A phenylalanine on one of the target's strands offers a broad aromatic face to an approaching binder, among other hydrophobic side chains and loops rich in serine and glutamine. The target is the molybdopterin synthase sulfur carrier subunit from Chloroflexota, and the binder is a 65-residue miniprotein with two helices joined by a loop. Every structure and binding change described here comes from computation, and none has been measured.

Target sequence: MTNTNPKELVEITIELFGQAQLITNQKEIKLKIPRIANVNDIAKPLADTYSDLVGPVIKQSGAELQSSYIANLNGVSFLSENSFELQDGDHILIFSSQAGG

Starting binder: DLASMSPLERFRELGRGMARGMQAELRAKGIPPPTDDADPADRARHERLARQLQAAVNRLMARFD

A model of the two together, with the target as the first chain:
């Protein structure tokens, strides 16, 4: 059953490609973010956990992905500045302009 | 073969290919990687290419529905 509380945190898997994967040395990171979220709700905890992402992947604000990013939910829908609903176990795939391995 | 992949694996492959294409185009045109210090025109170009990649991947994924 989906949880209808928009402020409840859900655990998702962030899949990293390109520069973000190289900097973190991780292909996947588990994060707890609000069930009703936007892309900035993903960027901020990444920056807090992996400060080396600020600059090449995350803007200096620490709360926004760089303008070249591409983020997708479960291989189904691309994420924009609009809010979206998540469930435990969802995958968000993040690509940068430097998508090499 | 894209048709034999799961939908999620297919998206990963198409996404990597499109991002590699964007990287190659930016490199060929001498456009620096996106940073806060990047010229506003370069930032706008990065945003346009990202949206073009998203649209292209959506069109390709729709062929497997």
């Amino acid at each position: 059953m989906t949880n209808t509380n928009p402020k409840e945190l859900v655990e998702i898997t962030i899949e990293l490609f390109g520069q973000a994967q190289l900097i973190t040395n991780q292909k996947e990171i588990k994060l707890k973010i609000p069930r009703i979220a936007n892309v900035n709700d993903i960027a901020k905890p990444l920056a807090d956990t992996y400060s080396d992402l600020v600059g090449p992947v995350i803007k200096q604000s620490g709360a926004e992905l760089q303008s070249s990013y591409i983020a997708n939910l479960n291989g189904v829908s691309f994420l924009s500045e609009n809010s979206f609903e998540l469930q435990d176990g969802d995958h968000i795939l993040i690509f940068s302009s430097q998508a090499g391995g | 073969d894209l048709a034999s992949m799961s939908p999620l694996e297919r998206f990963r492959e198409l996404g990597r290919g499109m991002a590699r294409g964007m990287q190659a185009e930016l490199r060929a045109k001498g456009i620096p990687p996106p940073t806060d210090d990047a010229d506003p025109a370069d930032r706008a170009r990065h945003e346009r290419l990202a949206r073009q990649l998203q649209a292209a991947v959506n069109r390709l994924m729709a062929r497997f529905d």

Each round makes replacements in the running best, initially the starting binder, and is compared with it.

## Round 1: L8R+Q54N

What happens with arginine in the first helix and a shorter amide in the second?

Prediction: The design ranks far worse and is set aside. Binder L8 had rested against target N74 and L93, and Q54 against I70 and F78; now the model cannot place the binder reliably. A charge may suit the surface around L93 poorly, but either replacement could be responsible.

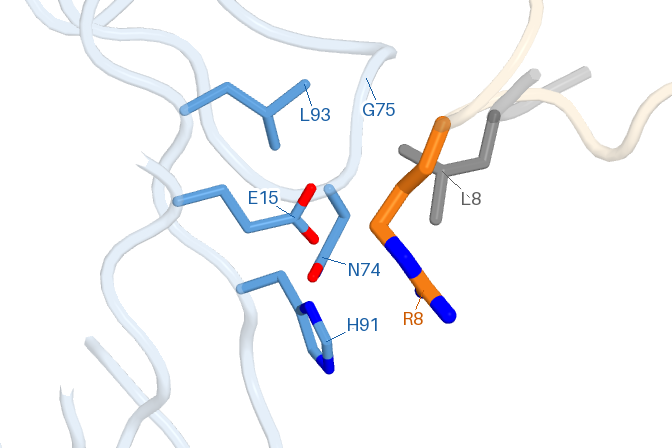
L8R near target N74 and L93, with the old side chain gray, the new one orange and target residues blue. Each close-up shows one of several predicted models, with close polar atoms joined by dashes; the description keeps to bonds found in a majority of the models.

## Round 2: Q54I

Does a hydrophobic side chain at this second-helix position change anything?

Prediction: The ranking is about the same, and Q54 stays. Isoleucine meets target I70 and F78 just as glutamine does, suggesting that glutamine's carbon stem already supplies the useful contact.

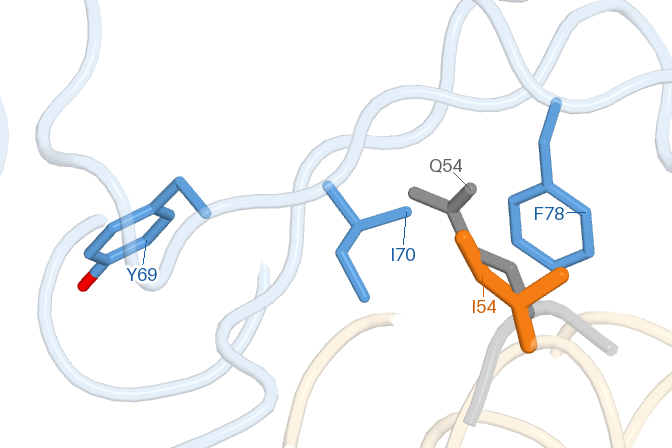
Q54I beside target Y69, I70 and F78.

## Round 3: R16Y

Can an aromatic ring stand in for this first-helix arginine?

Prediction: The replacement is predicted to be harmful and is dropped. Binder R16 lies against target F17, whereas the tyrosine variant has no dependable pose. Arginine can pair its flat, charged tip with an aromatic ring, an interaction tyrosine may not replace.

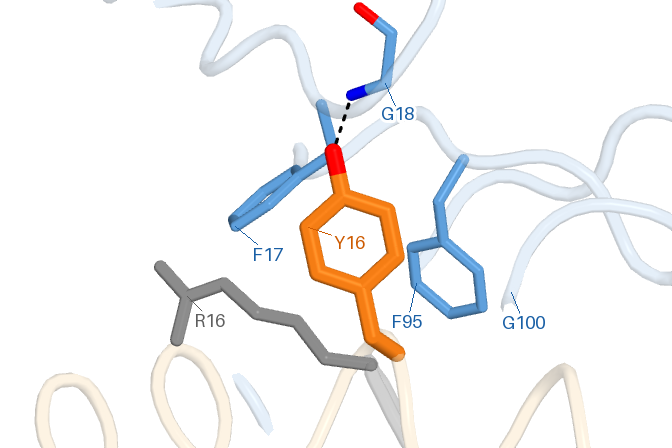
R16Y with target F17 and F95.

## Round 4: R16K

How does lysine, which keeps the positive charge, fare there?

Prediction: It scores below the running best, so R16 remains. The binder's placement is again uncertain. Together, the tyrosine and lysine results suggest that target F17 favors arginine's combination of reach, flatness and charge.

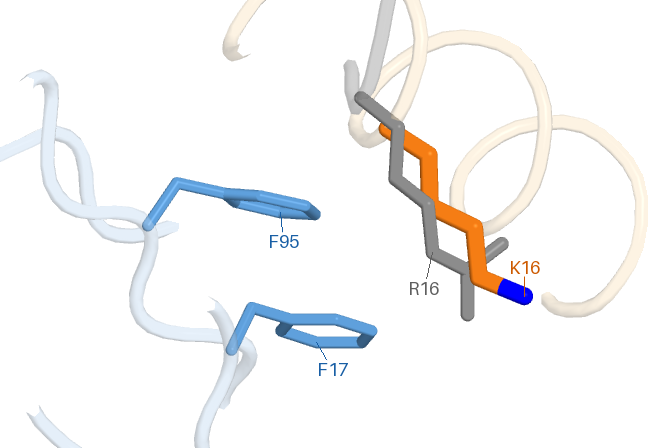
R16K with target F17 and F95.

## Round 5: V57L

What does one more carbon do at this second-helix position?

Prediction: Predicted affinity rises sharply, and this becomes the running best. Both valine and leucine contact target F78, but leucine reaches farther and generally suits helices better, so it may cover the ring more snugly. Elsewhere, binder P34 gains contact with target Q98, and A50 with S68.

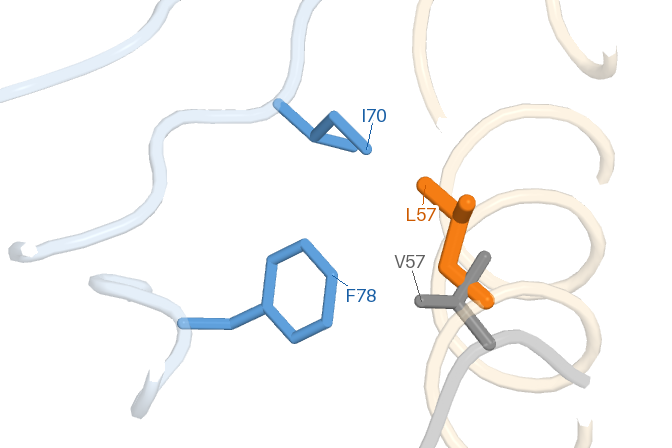
V57L beside target I70 and F78.

## Round 6: L8A+D37N

What follows from trimming a first-helix leucine and neutralizing a loop aspartate?

Prediction: The pair ranks far worse and is discarded. In the running best, binder L8 nestles against target N74, H91 and L93, while D37 has no lasting target contact. The variant cannot be placed with confidence. Lost leucine packing is the likelier cause, though D37N is not tested alone.

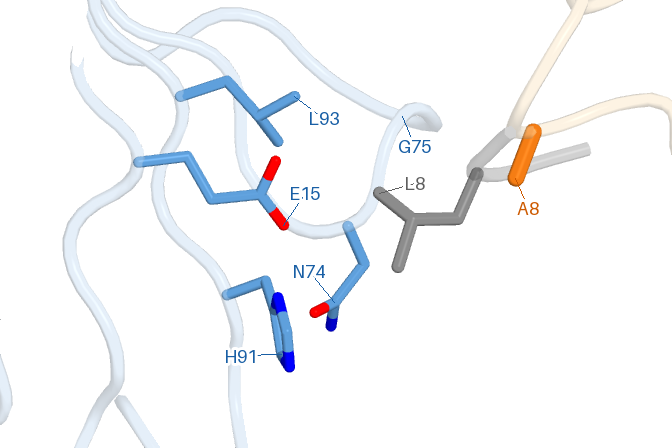
L8A, laid onto the earlier design's pose, near target N74, H91 and L93.

## Round 7: L8N+D36G

How do asparagine in the first helix and glycine in the loop perform?

Prediction: Predicted binding is greatly reduced, and neither is kept. No reliable pose emerges. Asparagine puts a polar group where leucine met target L93. Binder D36 had hydrogen-bonded to target Q66 and the backbone of Q60, and glycine has no side chain to offer. Either loss could matter.

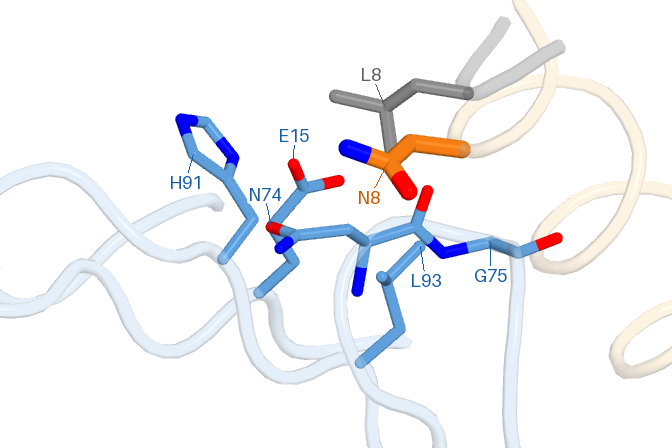
L8N, laid onto the earlier design's pose, near target N74, H91 and L93.

## Round 8: F11Q+R43Q

What is the effect of a glutamine in each helix?

Prediction: The variant scores far below the running best and is dropped. Binder F11 had fitted among target N72, G75, F78, L93 and F95, whereas R43 only grazed S67. With no trustworthy pose to inspect, suspicion falls mainly on removing the ring from that largely hydrophobic cluster.

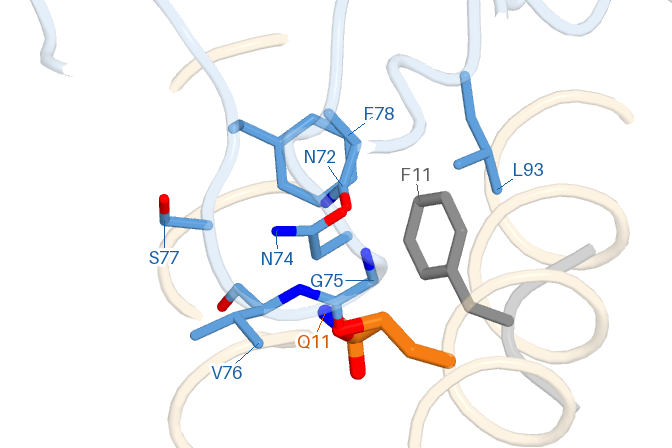
F11Q with target N72, G75, F78 and L93.

## Round 9: L8E+F11Y

What if the first helix gains a negative charge and a ring hydroxyl?

Prediction: The combination is predicted to be very harmful and goes no further. The binder has no well-defined placement. Both replacements bring polar groups to positions that packed against target L93, where shedding water could be costly. This round cannot show whether tyrosine alone is tolerated.

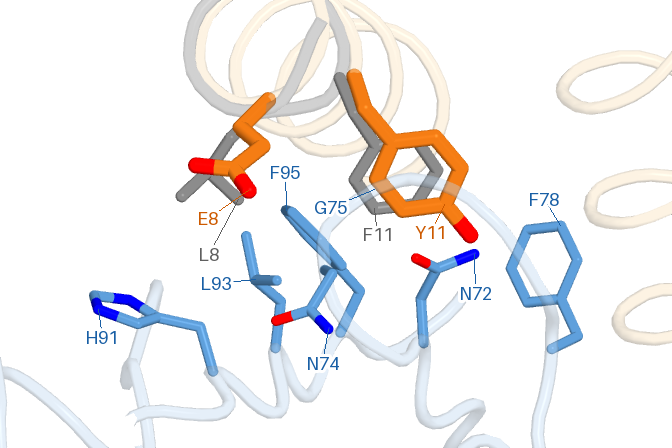
L8E+F11Y, laid onto the earlier design's pose, near target F78, H91, L93 and F95.

## Round 10: R12K

Are arginine and lysine interchangeable at this first-helix position?

Prediction: Lysine ranks worse, so R12 stays. Both form a salt bridge with target E15 and lean on F17 and L93, so the contacts do not explain the difference. Arginine's broader tip may serve the acid and the ring better.

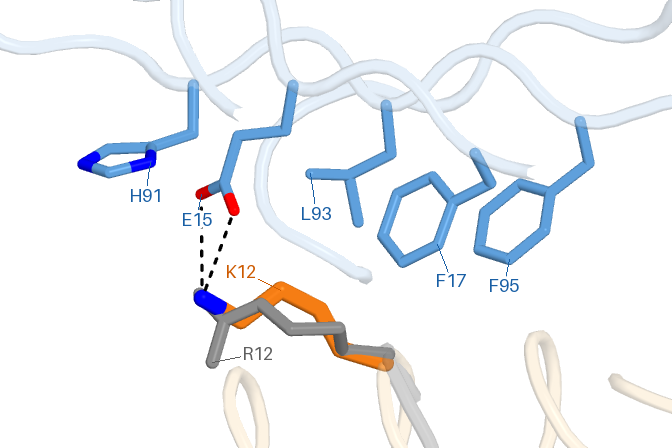
R12K beside target E15, F17 and L93.

## Round 11: A19L+L26V

What comes of enlarging one first-helix residue and shrinking another?

Prediction: Predicted binding is essentially unchanged, and the running best stands. Binder A19 only brushes target S96, while leucine packs against F95 and S96. V26 gives up leucine's contact with Q98 and just reaches S97. That target serine also gains a hydrogen bond from binder H46 and contact with L49, but loses L53. Gains and losses may cancel.

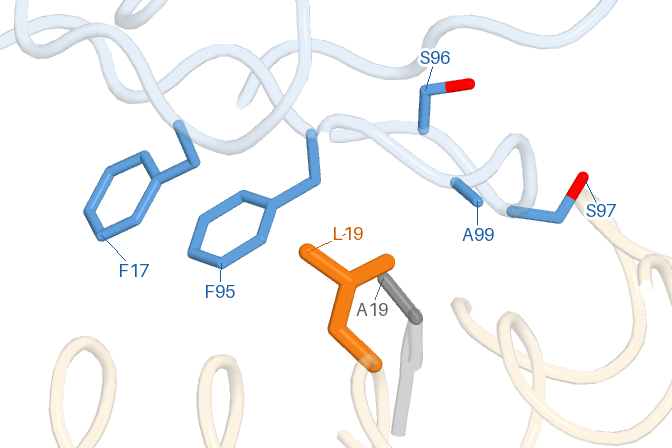
A19L with target F95, S96 and S97.

## Round 12: L8W

How does tryptophan compare with this first-helix leucine?

Prediction: Predicted affinity falls steeply, and L8 is retained. The model finds no convincing pose. This replacement comes alone, so the position itself is sensitive. Since tryptophan is also hydrophobic, the surface formed by target N74, H91 and L93 probably selects for size and shape too.

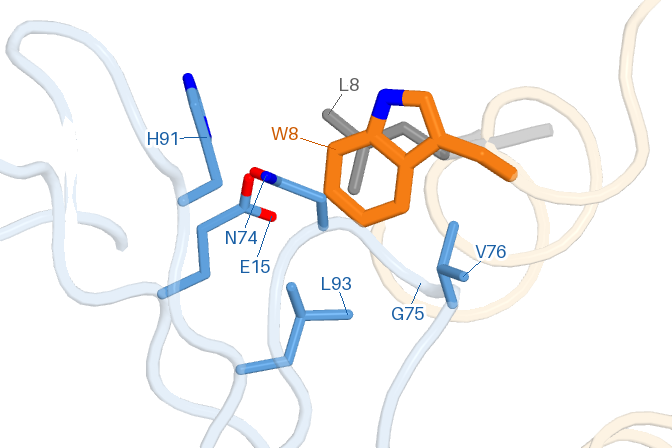
L8W near target N74, H91 and L93.

## Round 13: P7R+Q54E

What do a positive charge in the first helix and a negative one in the second bring?

Prediction: The design ranks better and becomes the running best. Binder P7 had no persistent target contact, but arginine hydrogen-bonds to the backbone of target G75. E54 keeps glutamine's contacts with I70 and F78. The new bond is a plausible source of the gain, although neither replacement is isolated.

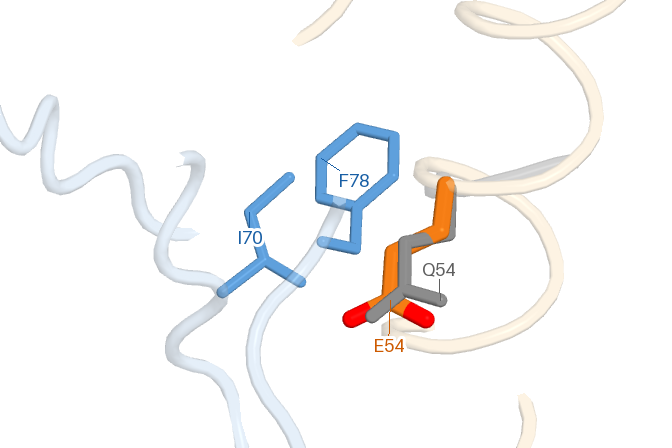
Q54E beside target I70 and F78.

## Round 14: R7F+E47M

How does the binder respond when a charged residue in each helix turns hydrophobic?

Prediction: It scores far below the running best, which stays in place. The pose becomes uncertain. Phenylalanine's side chain cannot make the hydrogen bond from binder R7 to target G75, and E47 had only skimmed S67. That bond may be only part of the explanation, since earlier designs held a pose without it.

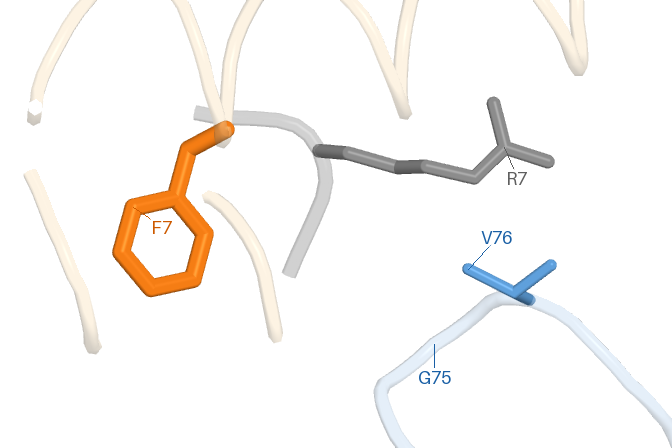
R7F near target G75 and V76.

## Round 15: R12E+N58E

What does a glutamate in each helix do?

Prediction: Predicted binding is strongly reduced, and the pair is rejected. The binder can no longer be positioned reliably. Reversing the charge of R12 removes its salt bridge and would set an acid against target E15. N58E also brings charge to a position touching target F78, and may share responsibility.

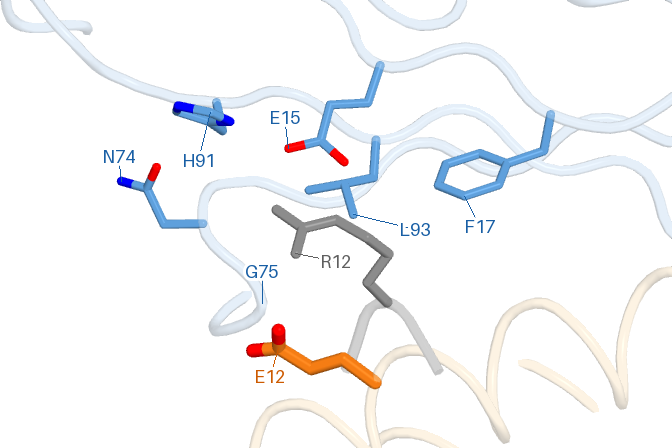
R12E, laid onto the earlier design's pose, near target E15, F17 and L93.

## Round 16: M22V+A50Q

What happens with a shorter residue in the first helix and a longer one in the second?

Prediction: The variant ranks worse and is not carried forward. Binder M22 packs against target S97, which valine scarcely reaches. Q50 contacts I70 in place of alanine's partner, S68. Lost reach or awkward added bulk could account for the decline.

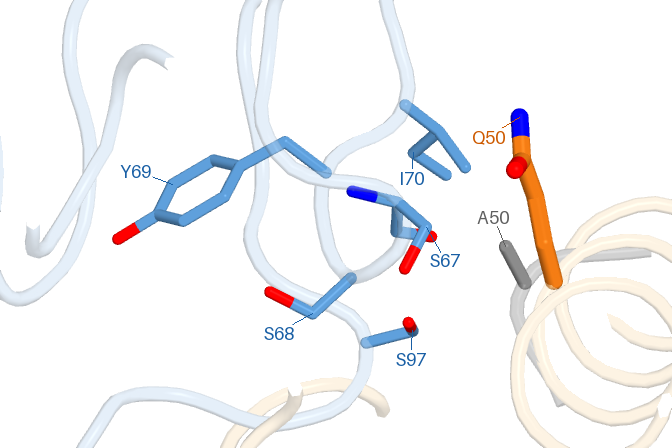
A50Q with target S68, I70 and S97.

## Round 17: P33E+P34I

Does replacing adjacent prolines in the loop matter?

Prediction: The change is predicted to be harmless but no improvement, so it is not adopted. Binder E33 keeps proline's contact with target Q98. I34 also touches Q98 and adds a hydrogen bond to it through the binder's backbone, but loses contact with S68, possibly an even trade.

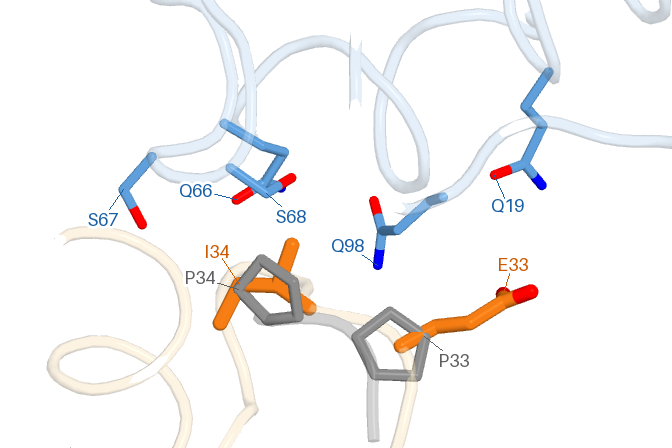
P33E+P34I near target S68 and Q98.

## Round 18: P34A+F64Y

What about alanine in the loop and tyrosine near the end of the second helix?

Prediction: Predicted binding is improved, making this the running best. Binder A34 trades proline's packing against target S68 and Q98 for a backbone hydrogen bond to Q98. Binder Q23 gains a bond to the Q98 backbone, T35 now touches target Q66, and the D36 backbone bonds to Q66.

Isoleucine at 34 also bonded to Q98 without a net gain, so the wider adjustment may be what counts. Neither F64 nor Y64 holds a target contact, but an indirect contribution remains possible.

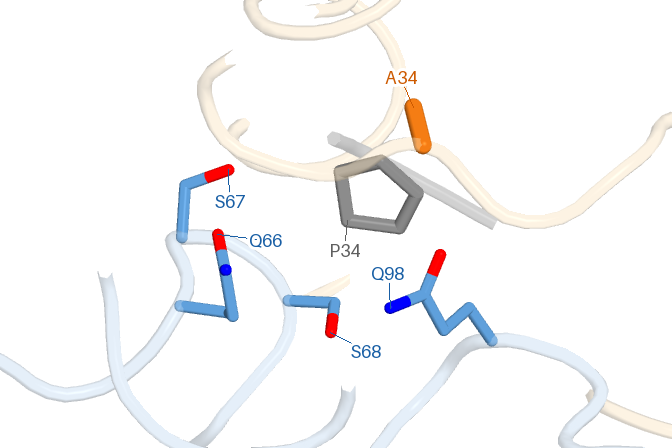
P34A near target Q66, S68 and Q98.

## Round 19: L8F+L53E

How do phenylalanine in the first helix and glutamate in the second fare?

Prediction: They score below the running best and are left out. Binder F8 keeps leucine's contacts with target N74, H91 and L93 and adds G75. L53 had packed against I70 and S97, but glutamate hardly touches I70.

Binder A50 gains contact with I70, while Q23 loses its bond to the target S96 backbone, T35 leaves Q66, and D36 loses its backbone bond to Q66. Weaker packing at 53 is a reasonable explanation, though L8F may contribute.

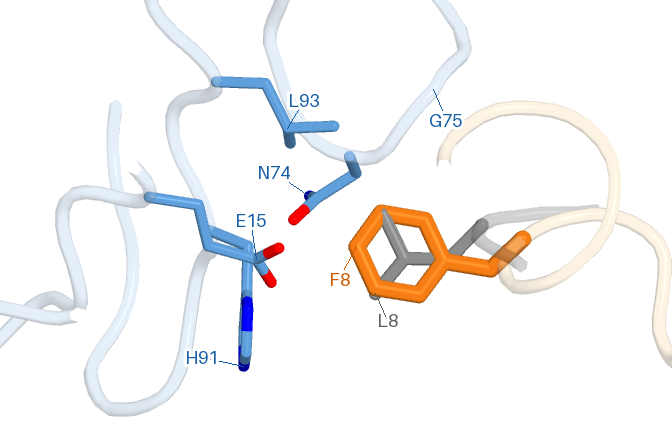
L8F near target N74, G75, H91 and L93.

## What this target wants

The overall best comes from round 18 and carries P7R+P34A+Q54E+V57L+F64Y. It ranks far better than the start and has a confidently modelled interface.

Final binder: DLASMSRLERFRELGRGMARGMQAELRAKGIPPATDDADPADRARHERLARQLEAALNRLMARYD

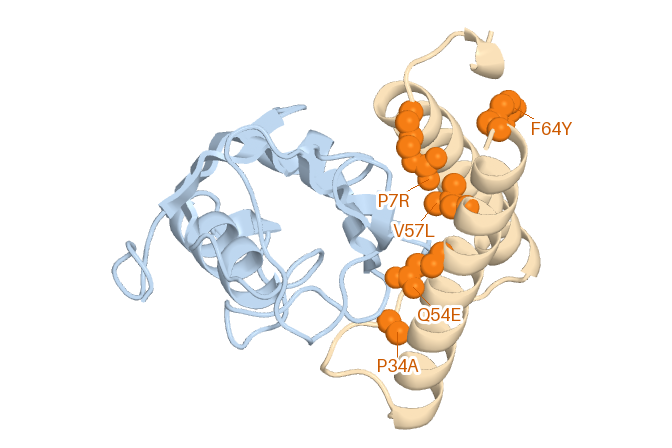
The whole final complex, with the target pale blue, the binder pale orange and side chains that differ from the start as orange spheres.

The predictions favor a hydrophobic center on the target's strands. Binder L57 against target F78 gives the clearest gain. L8 against H91 and L93, F11 among F78, L93 and F95, and L53 against I70 complete it, though the evidence for F11 and L53 comes from paired replacements. Position 54 is more forgiving, with glutamine, isoleucine and glutamate all able to pack against I70 and F78.

Around that center, the predictions favor arginine at binder position 12, for target E15 and F17, and at 16, for F17. More tentatively, they favor R7 bonding to target G75, and a loop whose A34 and D36 bond to target Q98, Q60 and Q66.

They argue against tryptophan at binder position 8, lysine at 12 or 16, and tyrosine at 16. With less certainty, they also discourage small or polar residues at 8, polar groups at 11, and negative charge at 12 or 53.